# Nanobody mutations against a MarR family regulator

A leucine on one of the target's helices lay at the centre of the modelled binding site, forming a small hydrophobic patch with a neighbouring alanine and a loop proline. Polar and charged residues bordered it. The target was a DNA-binding MarR family transcriptional regulator from Sphingomonadales, and the binder was a nanobody (VHH).

Target sequence: MSDASLSGWMRALVGYVRSGEPDLTNRQMALLMIVYLTPGPHTVRGLARVLGVSKPVVTRALNTLGALGYLRRERDQDDRRNVFVVRTSSGADFLEGFKRNIRGSERGGDRDPDRRPALGQLAHAHR

Starting nanobody: QVQLQESGGGLVQAGGSLRLSCVASGRSISDDVSVWFRQAPGKERKFVAAILGRHTNYAESVKGRFTISRDNAKNTVHLQMNSLKPEDTAVYYCHSDDRYSDEEYWGKGTQVTVSS

A model of the two together, with the target as the first chain:
Amino acid sequence: MSDASLSGWMRALVGYVRSGEPDLTNRQMALLMIVYLTPGPHTVRGLARVLGVSKPVVTRALNTLGALGYLRRERDQDDRRNVFVVRTSSGADFLEGFKRNIRGSERGGDRDPDRRPALGQLAHAHR
Amino acid sequence: QVQLQESGGGLVQAGGSLRLSCVASGRSISDDVSVWFRQAPGKERKFVAAILGRHTNYAESVKGRFTISRDNAKNTVHLQMNSLKPEDTAVYYCHSDDRYSDEEYWGKGTQVTVSS
Repeated sequence: MSDASLSGWMRALVGYVRSGEPDLTNRQMALLMIVYLTPGPHTVRGLARVLGVSKPVVTRALNTLGALGYLRRERDQDDRRNVFVVRTSSGADFLEGFKRNIRGSERGGDRDPDRRPALGQLAHAHR
Repeated sequence: QVQLQESGGGLVQAGGSLRLSCVASGRSISDDVSVWFRQAPGKERKFVAAILGRHTNYAESVKGRFTISRDNAKNTVHLQMNSLKPEDTAVYYCHSDDRYSDEEYWGKGTQVTVSS
């Protein structure tokens, strides 16, 4: 992994922390992104497989994300034993904000590194 | 030993107000997702409201009438319930989700009864 790629990731994370959005755990963020960025249907079992964690771990993360309004669970009309994880407008809005944050970090990374402001200068600007 | 204790429930007439409190002891809940649930007799427990930092979320049936808030200095979560309706009658439960230990905590519940 190049240092430029890791620096881009750092800038996206710093931007997220500064955004004032809810501070999700890495597990919660990964689960949210899988639901919004990959095709469905999404189930507890499927998400557990993708994340490499147990179903109770997925269920707990879904409960928290659901309480925050970022996901919903719906019963399958054709087979009520099936429960699908579905997207919400609030979750989409959250990820749009995160996506804009990534774009900002990519533009900063595309500029001439010798002309980027130092982190110290940014800290002083925010005093 | 972590405990959540709800208070502020009771009997109130329709159109009235109540303020529920959930006091946590044994650990700080300031970084937790705090949630109020309610359960009417014979029904499943339902989400009411949640708070994490400044972010709040409400069930559609309570938006504009209920307000969740947190007082971190007192380690307390509140639910201000205005314009109460008979369908708000339920046992209200406080829930807190420890992001660091995968542990969750529940209160014993407080009864809210709204008469017409």

All structures, and every verdict on whether a mutation strengthened, weakened or maintained binding, came from computation rather than experiment. Each design was made from the baseline, meaning the best design up to that point, and compared with it. Numbering is sequential along each chain and follows no antibody scheme.

## N57F

Asn57, in the binder's CDR2, hydrogen-bonded to the backbone of target Ala67 and rested against Leu68. Replacing it with phenylalanine was predicted to be highly damaging, and no reliable pose emerged. A phenyl ring cannot form that hydrogen bond and may also have been too bulky.

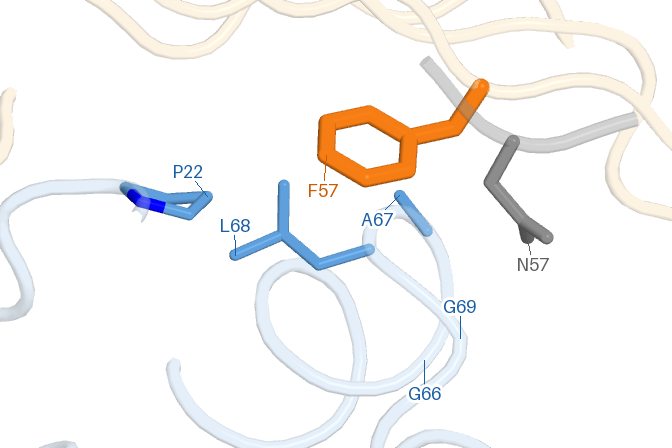
N57F near target Pro22, Ala67 and Leu68, with the old side chain in gray, the new one in orange and target residues in blue. In every panel, a dashed line is a polar contact in that particular model; the text counts only contacts that most of the models share.

## V33Q and D102Q

Val33 in CDR1 lay against target Thr64 and Leu68, while Asp102 in CDR3 formed a salt bridge with target Arg27 and a backbone hydrogen bond to Arg60. With glutamine at both positions, the nanobody was a poorer predicted binder. Its placement was uncertain, and either added polarity on the hydrophobic patch or the lost charge could have been responsible.

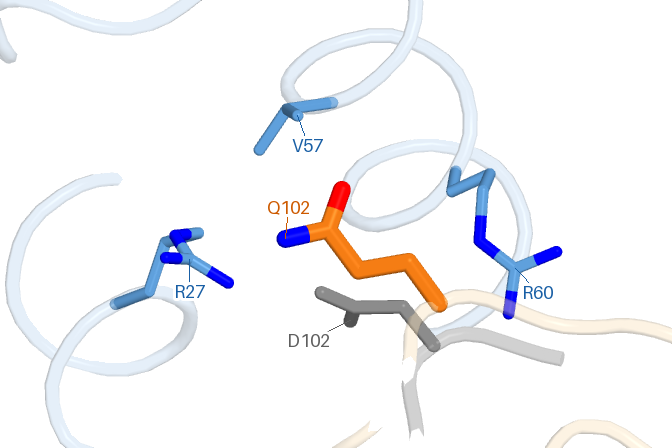
D102Q with target Arg27, Val57 and Arg60.

## R99N

Arg99 in CDR3 held target Asp23 through a salt bridge and a hydrogen bond to its backbone. Asparagine here was predicted to impair binding. No dependable complex was obtained, but a short, neutral side chain probably could not replace either interaction.

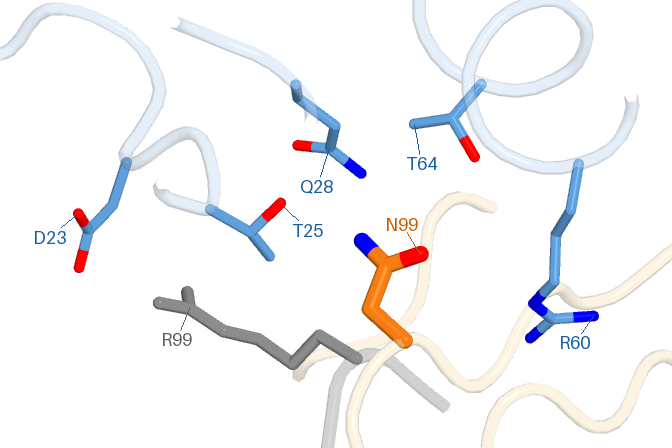
R99N with target Asp23, Thr25, Gln28 and Thr64.

## D98E and E104A

In CDR3, Asp98 only grazed target Arg60, whereas Glu104 leaned against it. Lengthening the first to glutamate and trimming the second to alanine gave a poorer predicted binder, with no clear pose. Removing an acidic side chain beside the arginine was a plausible cause, though this design alone could not separate the mutations.

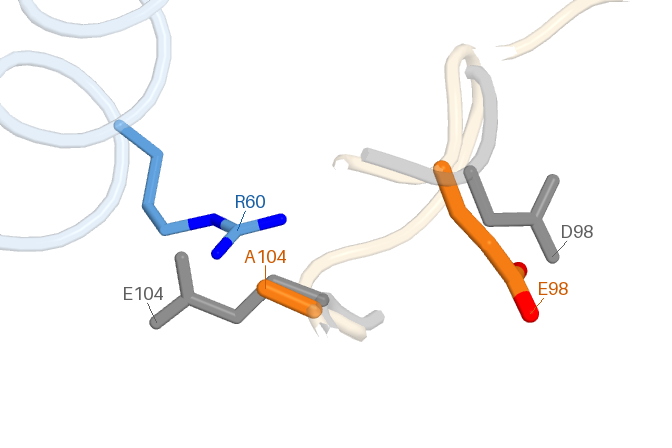
E104A and D98E beside target Arg60.

## L52N and N57F

Binder Leu52, which covered target Pro22 and Leu68, became asparagine, and binder Asn57, the partner of target Ala67's backbone, became phenylalanine. The pair was predicted to impair binding severely and could not be placed with confidence. Because N57F had fared similarly alone, the effect of L52N remained unknown.

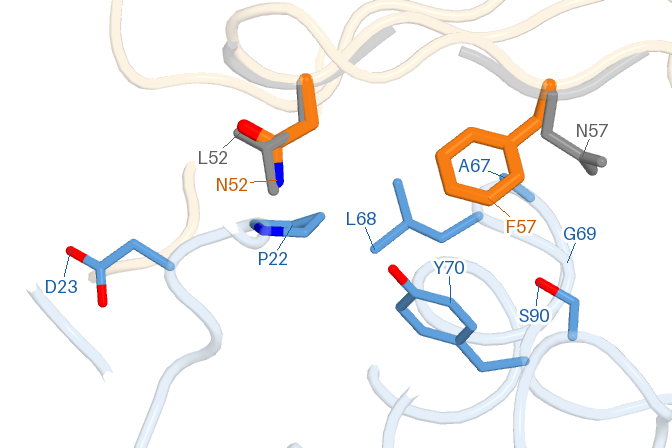
N57F and L52N laid onto the earlier design's pose, near target Pro22, Ala67 and Leu68.

## A50Y and D102N

Ala50 in CDR2 sat against target Ala67, and binder Asp102 engaged target Arg27 and Arg60. Changing them to tyrosine and asparagine, respectively, produced a far poorer predicted binder whose pose was unresolved. The large ring may have crowded a close contact, but the lost charge could also have contributed.

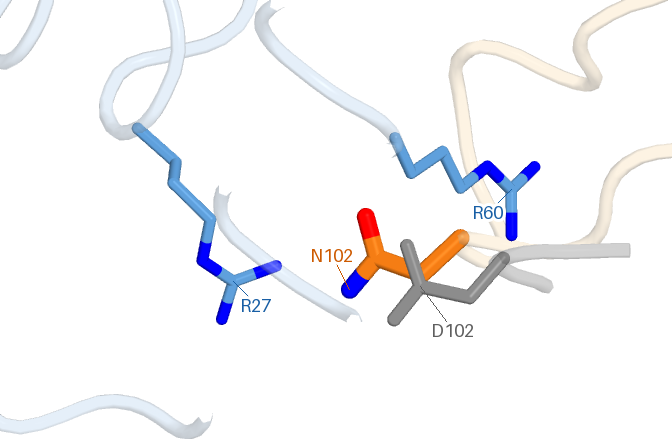
D102N with target Arg27 and Arg60.

## L52W

Tryptophan replaced binder Leu52 where it met target Pro22 and Leu68. The prediction was that this would be very damaging. With no trustworthy pose to inspect, one reasonable inference was that the indole, although hydrophobic, exceeded the available space.

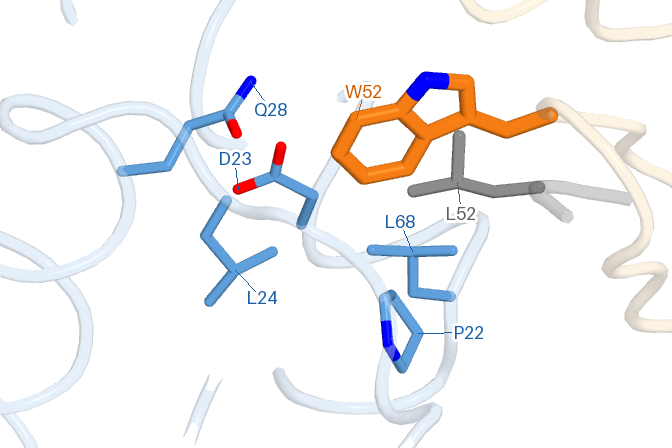
L52W near target Pro22, Leu24 and Leu68.

## V35W and R54H

Binder Val35 and Arg54 made only glancing contact with target Ala67 and Gly20, respectively. Tryptophan at 35 together with histidine at 54 was predicted to impair binding greatly, and the binding mode was uncertain. The tryptophan may have obstructed the target helix, although neither mutation was tested separately.

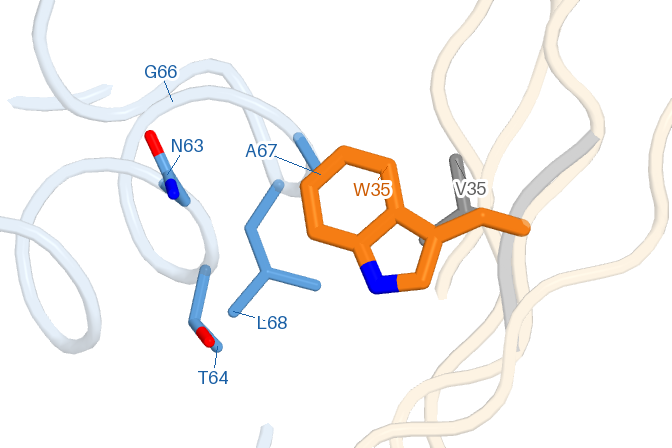
V35W laid onto the earlier design's pose, near target Asn63, Thr64 and Ala67.

## N57D

Binder Asn57, which contacted the backbone of target Ala67 as well as Leu68, was exchanged for the similarly sized aspartate. The result was a much poorer predicted binder that lacked a convincing pose. Aspartate and phenylalanine both lack a side-chain hydrogen-bond donor, which suggested that the amide mattered here and that size alone was not enough.

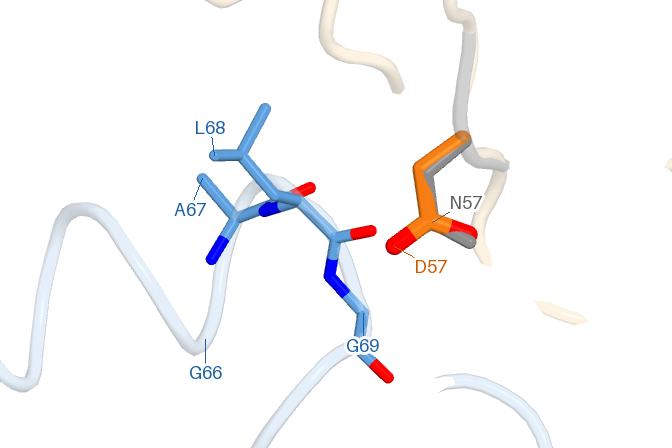
N57D laid onto the earlier design's pose, beside target Gly66, Ala67, Leu68 and Gly69.

## D98E

Binder Asp98, in faint contact with target Arg60, was changed to glutamate on its own. This was predicted to be tolerated, with no clear gain, so the starting nanobody remained the baseline. Glu98 found no consistent partner, although binder Tyr100 now touched target Thr25. The neutral result pointed to E104A as the likelier cause of the earlier pair's loss.

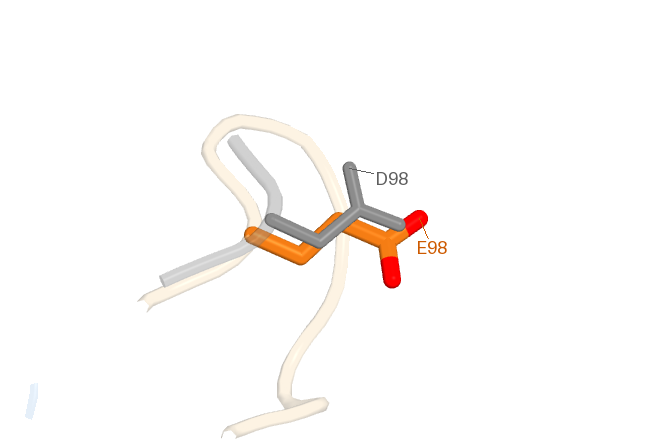
D98E, with no target residue close enough to be drawn.

## D97T

Asp97 in CDR3 made a salt bridge with target Arg60 and a hydrogen bond to Thr64. Threonine in its place was predicted to improve binding, and this design became the baseline.

Thr97 merely brushed target Thr64. Binder Asp102 now lay against target Arg60, while binder Glu103 lost its backbone hydrogen bond to that arginine. These contacts did not readily explain the gain. Possibly, burying the carboxylate had cost more than its salt bridge returned.

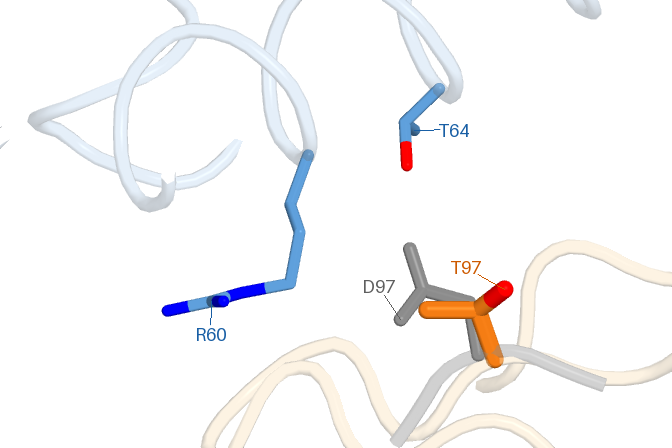
D97T with target Arg60 and Thr64.

## H55W and R99F

In the D97T baseline, His55 of CDR2 nestled against target Pro22, Leu68 and Tyr70, hydrogen-bonding to Tyr70 and the Leu68 backbone. Binder Arg99 still paired with target Asp23 and also touched Thr25. Introducing tryptophan at 55 and phenylalanine at 99 was predicted to be damaging, and the baseline was kept.

The pose shifted. Trp55 met target Glu21 and Pro22, while Phe99 contacted target Asp23, Leu24, Gln28 and Thr64. Binder Asp102 gained hydrogen bonds to target Gln28 and Thr64, but binder Val33 and Phe47 came away from target Thr64 and Ala67. Losing these helix contacts and the Asp23 salt bridge may have outweighed the gains.

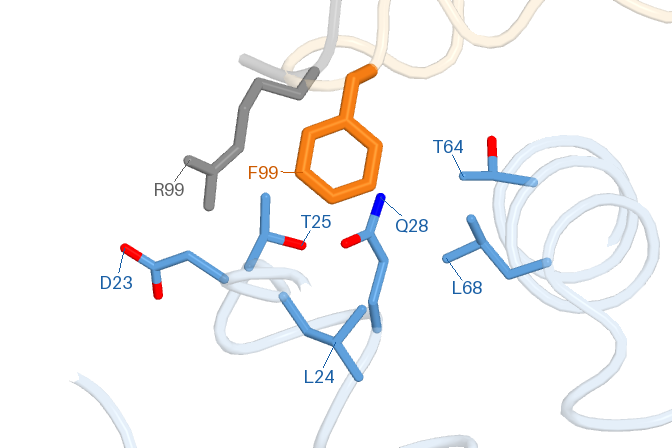
R99F among target Asp23, Leu24, Gln28 and Thr64.

## H55W and D102G

Tryptophan again replaced binder His55 at target Pro22, Leu68 and Tyr70. Alongside it, glycine replaced binder Asp102, which in the baseline formed salt bridges with target Arg27 and Arg60. This design was a far better predicted binder, and both mutations joined D97T in the baseline.

The nanobody adopted a different pose. Trp55 covered target Pro22, Leu68 and Tyr70, and the backbone of Gly102 hydrogen-bonded to target Asn63. Binder Arg99 now used its backbone to bond to target Gln28 and Thor64's hydroxyl-bearing position on the helix. Glycine's flexibility may have let CDR3 settle differently while the indole buried the hydrophobic patch, but neither mutation could be credited alone.

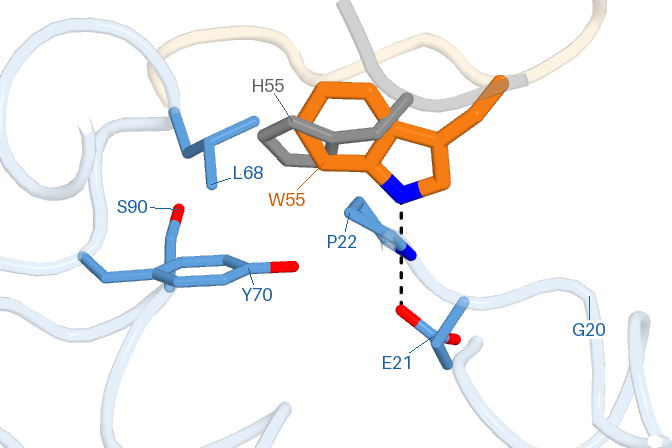
H55W near target Glu21, Pro22, Leu68 and Tyr70.

## R99F and Y100R

In the new pose, binder Arg99 held target Gln28 and Thr64 through its backbone alone, and binder Tyr100 skimmed target Asp23, Thr25 and Gln28. Phenylalanine at 99 with arginine at 100 was predicted to be advantageous, and both were carried forward.

Phe99 kept the backbone hydrogen bonds and fitted among target Pro22, Asp23, Leu24, Thr64 and Leu68, whereas Arg100 hardly reached target Thr25. The ring was a plausible source of the gain, though it was not isolated. R99F had earlier been part of a poorer design, so its value probably depended on context: this time there was no salt bridge to give up.

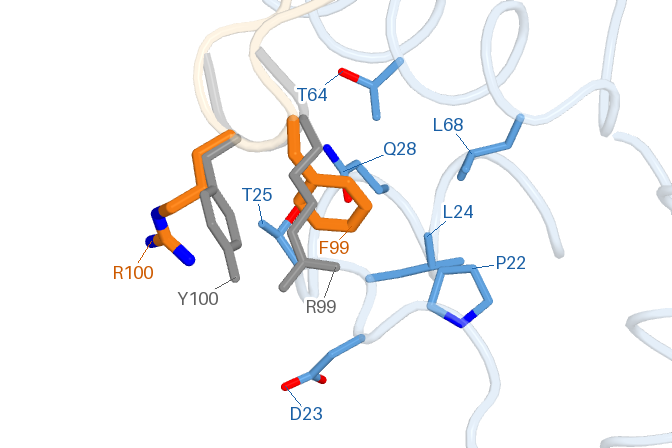
R99F and Y100R with target Pro22, Asp23, Leu24, Thr25 and Leu68.

## A50V

Binder Ala50 by now made only marginal contact with target Ala67. Enlarging it to valine was predicted to impair binding, so alanine stayed.

Val50 touched target Ala67 just as lightly, and the pose shifted. Binder Phe99 gained contact with target Gln28, but binder Phe47 left target Leu68 and Gly69, and binder Asn57 lost its hydrogen bond to the Leu68 backbone. Extra bulk probably displaced these neighbours, a reading consistent with the design containing A50Y.

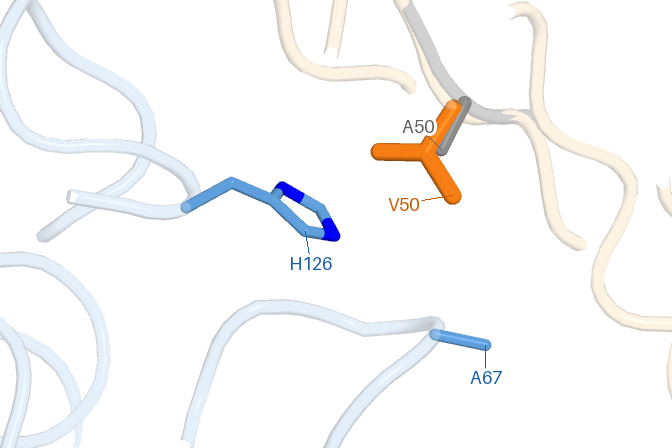
A50V near target Ala67 and His126, with the old binder laid onto the new pose.

## The best design: H55W, D97T, R99F, Y100R and D102G

The nanobody with these mutations was a far better predicted binder than the starting one, and its interface was modelled with confidence.

Final sequence: QVQLQESGGGLVQAGGSLRLSCVASGRSISDDVSVWFRQAPGKERKFVAAILGRWTNYAESVKGRFTISRDNAKNTVHLQMNSLKPEDTAVYYCHSTDFRSGEEYWGKGTQVTVSS

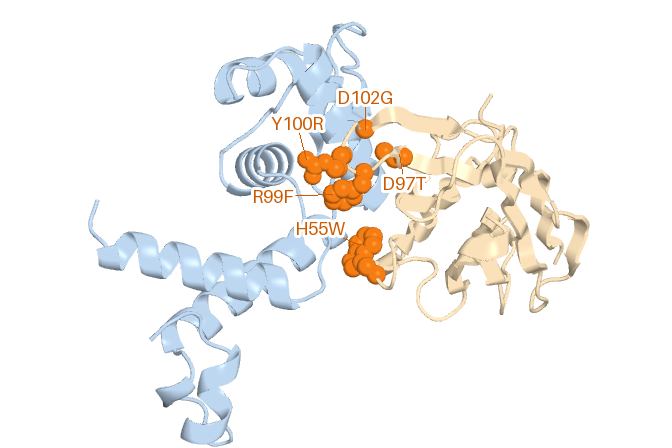
The whole final complex, with the target in pale blue, the binder in pale orange and side chains that differ from the start as orange spheres.

## What the predictions favoured

The predictions favoured hydrophobic cover over target Pro22, Ala67 and Leu68. Binder Phe47, Trp55 and Phe99 supplied aromatic rings, supported by the aliphatic Val33, Val35 and Leu52, and Trp55 also hydrogen-bonded to target Glu21. The rings at 55 and 99 were part of improved designs only when glycine occupied position 102.

Around this patch, hydrogen bonds were preferred to the starting salt bridges. Binder position 57 suited asparagine, which finally bonded to target Ser90 and the Leu68 backbone. In CDR3, a small neutral Thr97 lay against target Asn63 and Thr64, while the backbones of binder residues 99, 101 and 102 bonded to target Gln28, Arg60, Asn63 and Thr64. Binder Glu104, another partner of target Asn63, appeared worth keeping.

The predictions argued against phenylalanine or aspartate at binder position 57, tryptophan at 52 and added bulk at 50. Glutamine at 33, tryptophan at 35 and alanine at 104 were also suspect, although each was seen only alongside another mutation.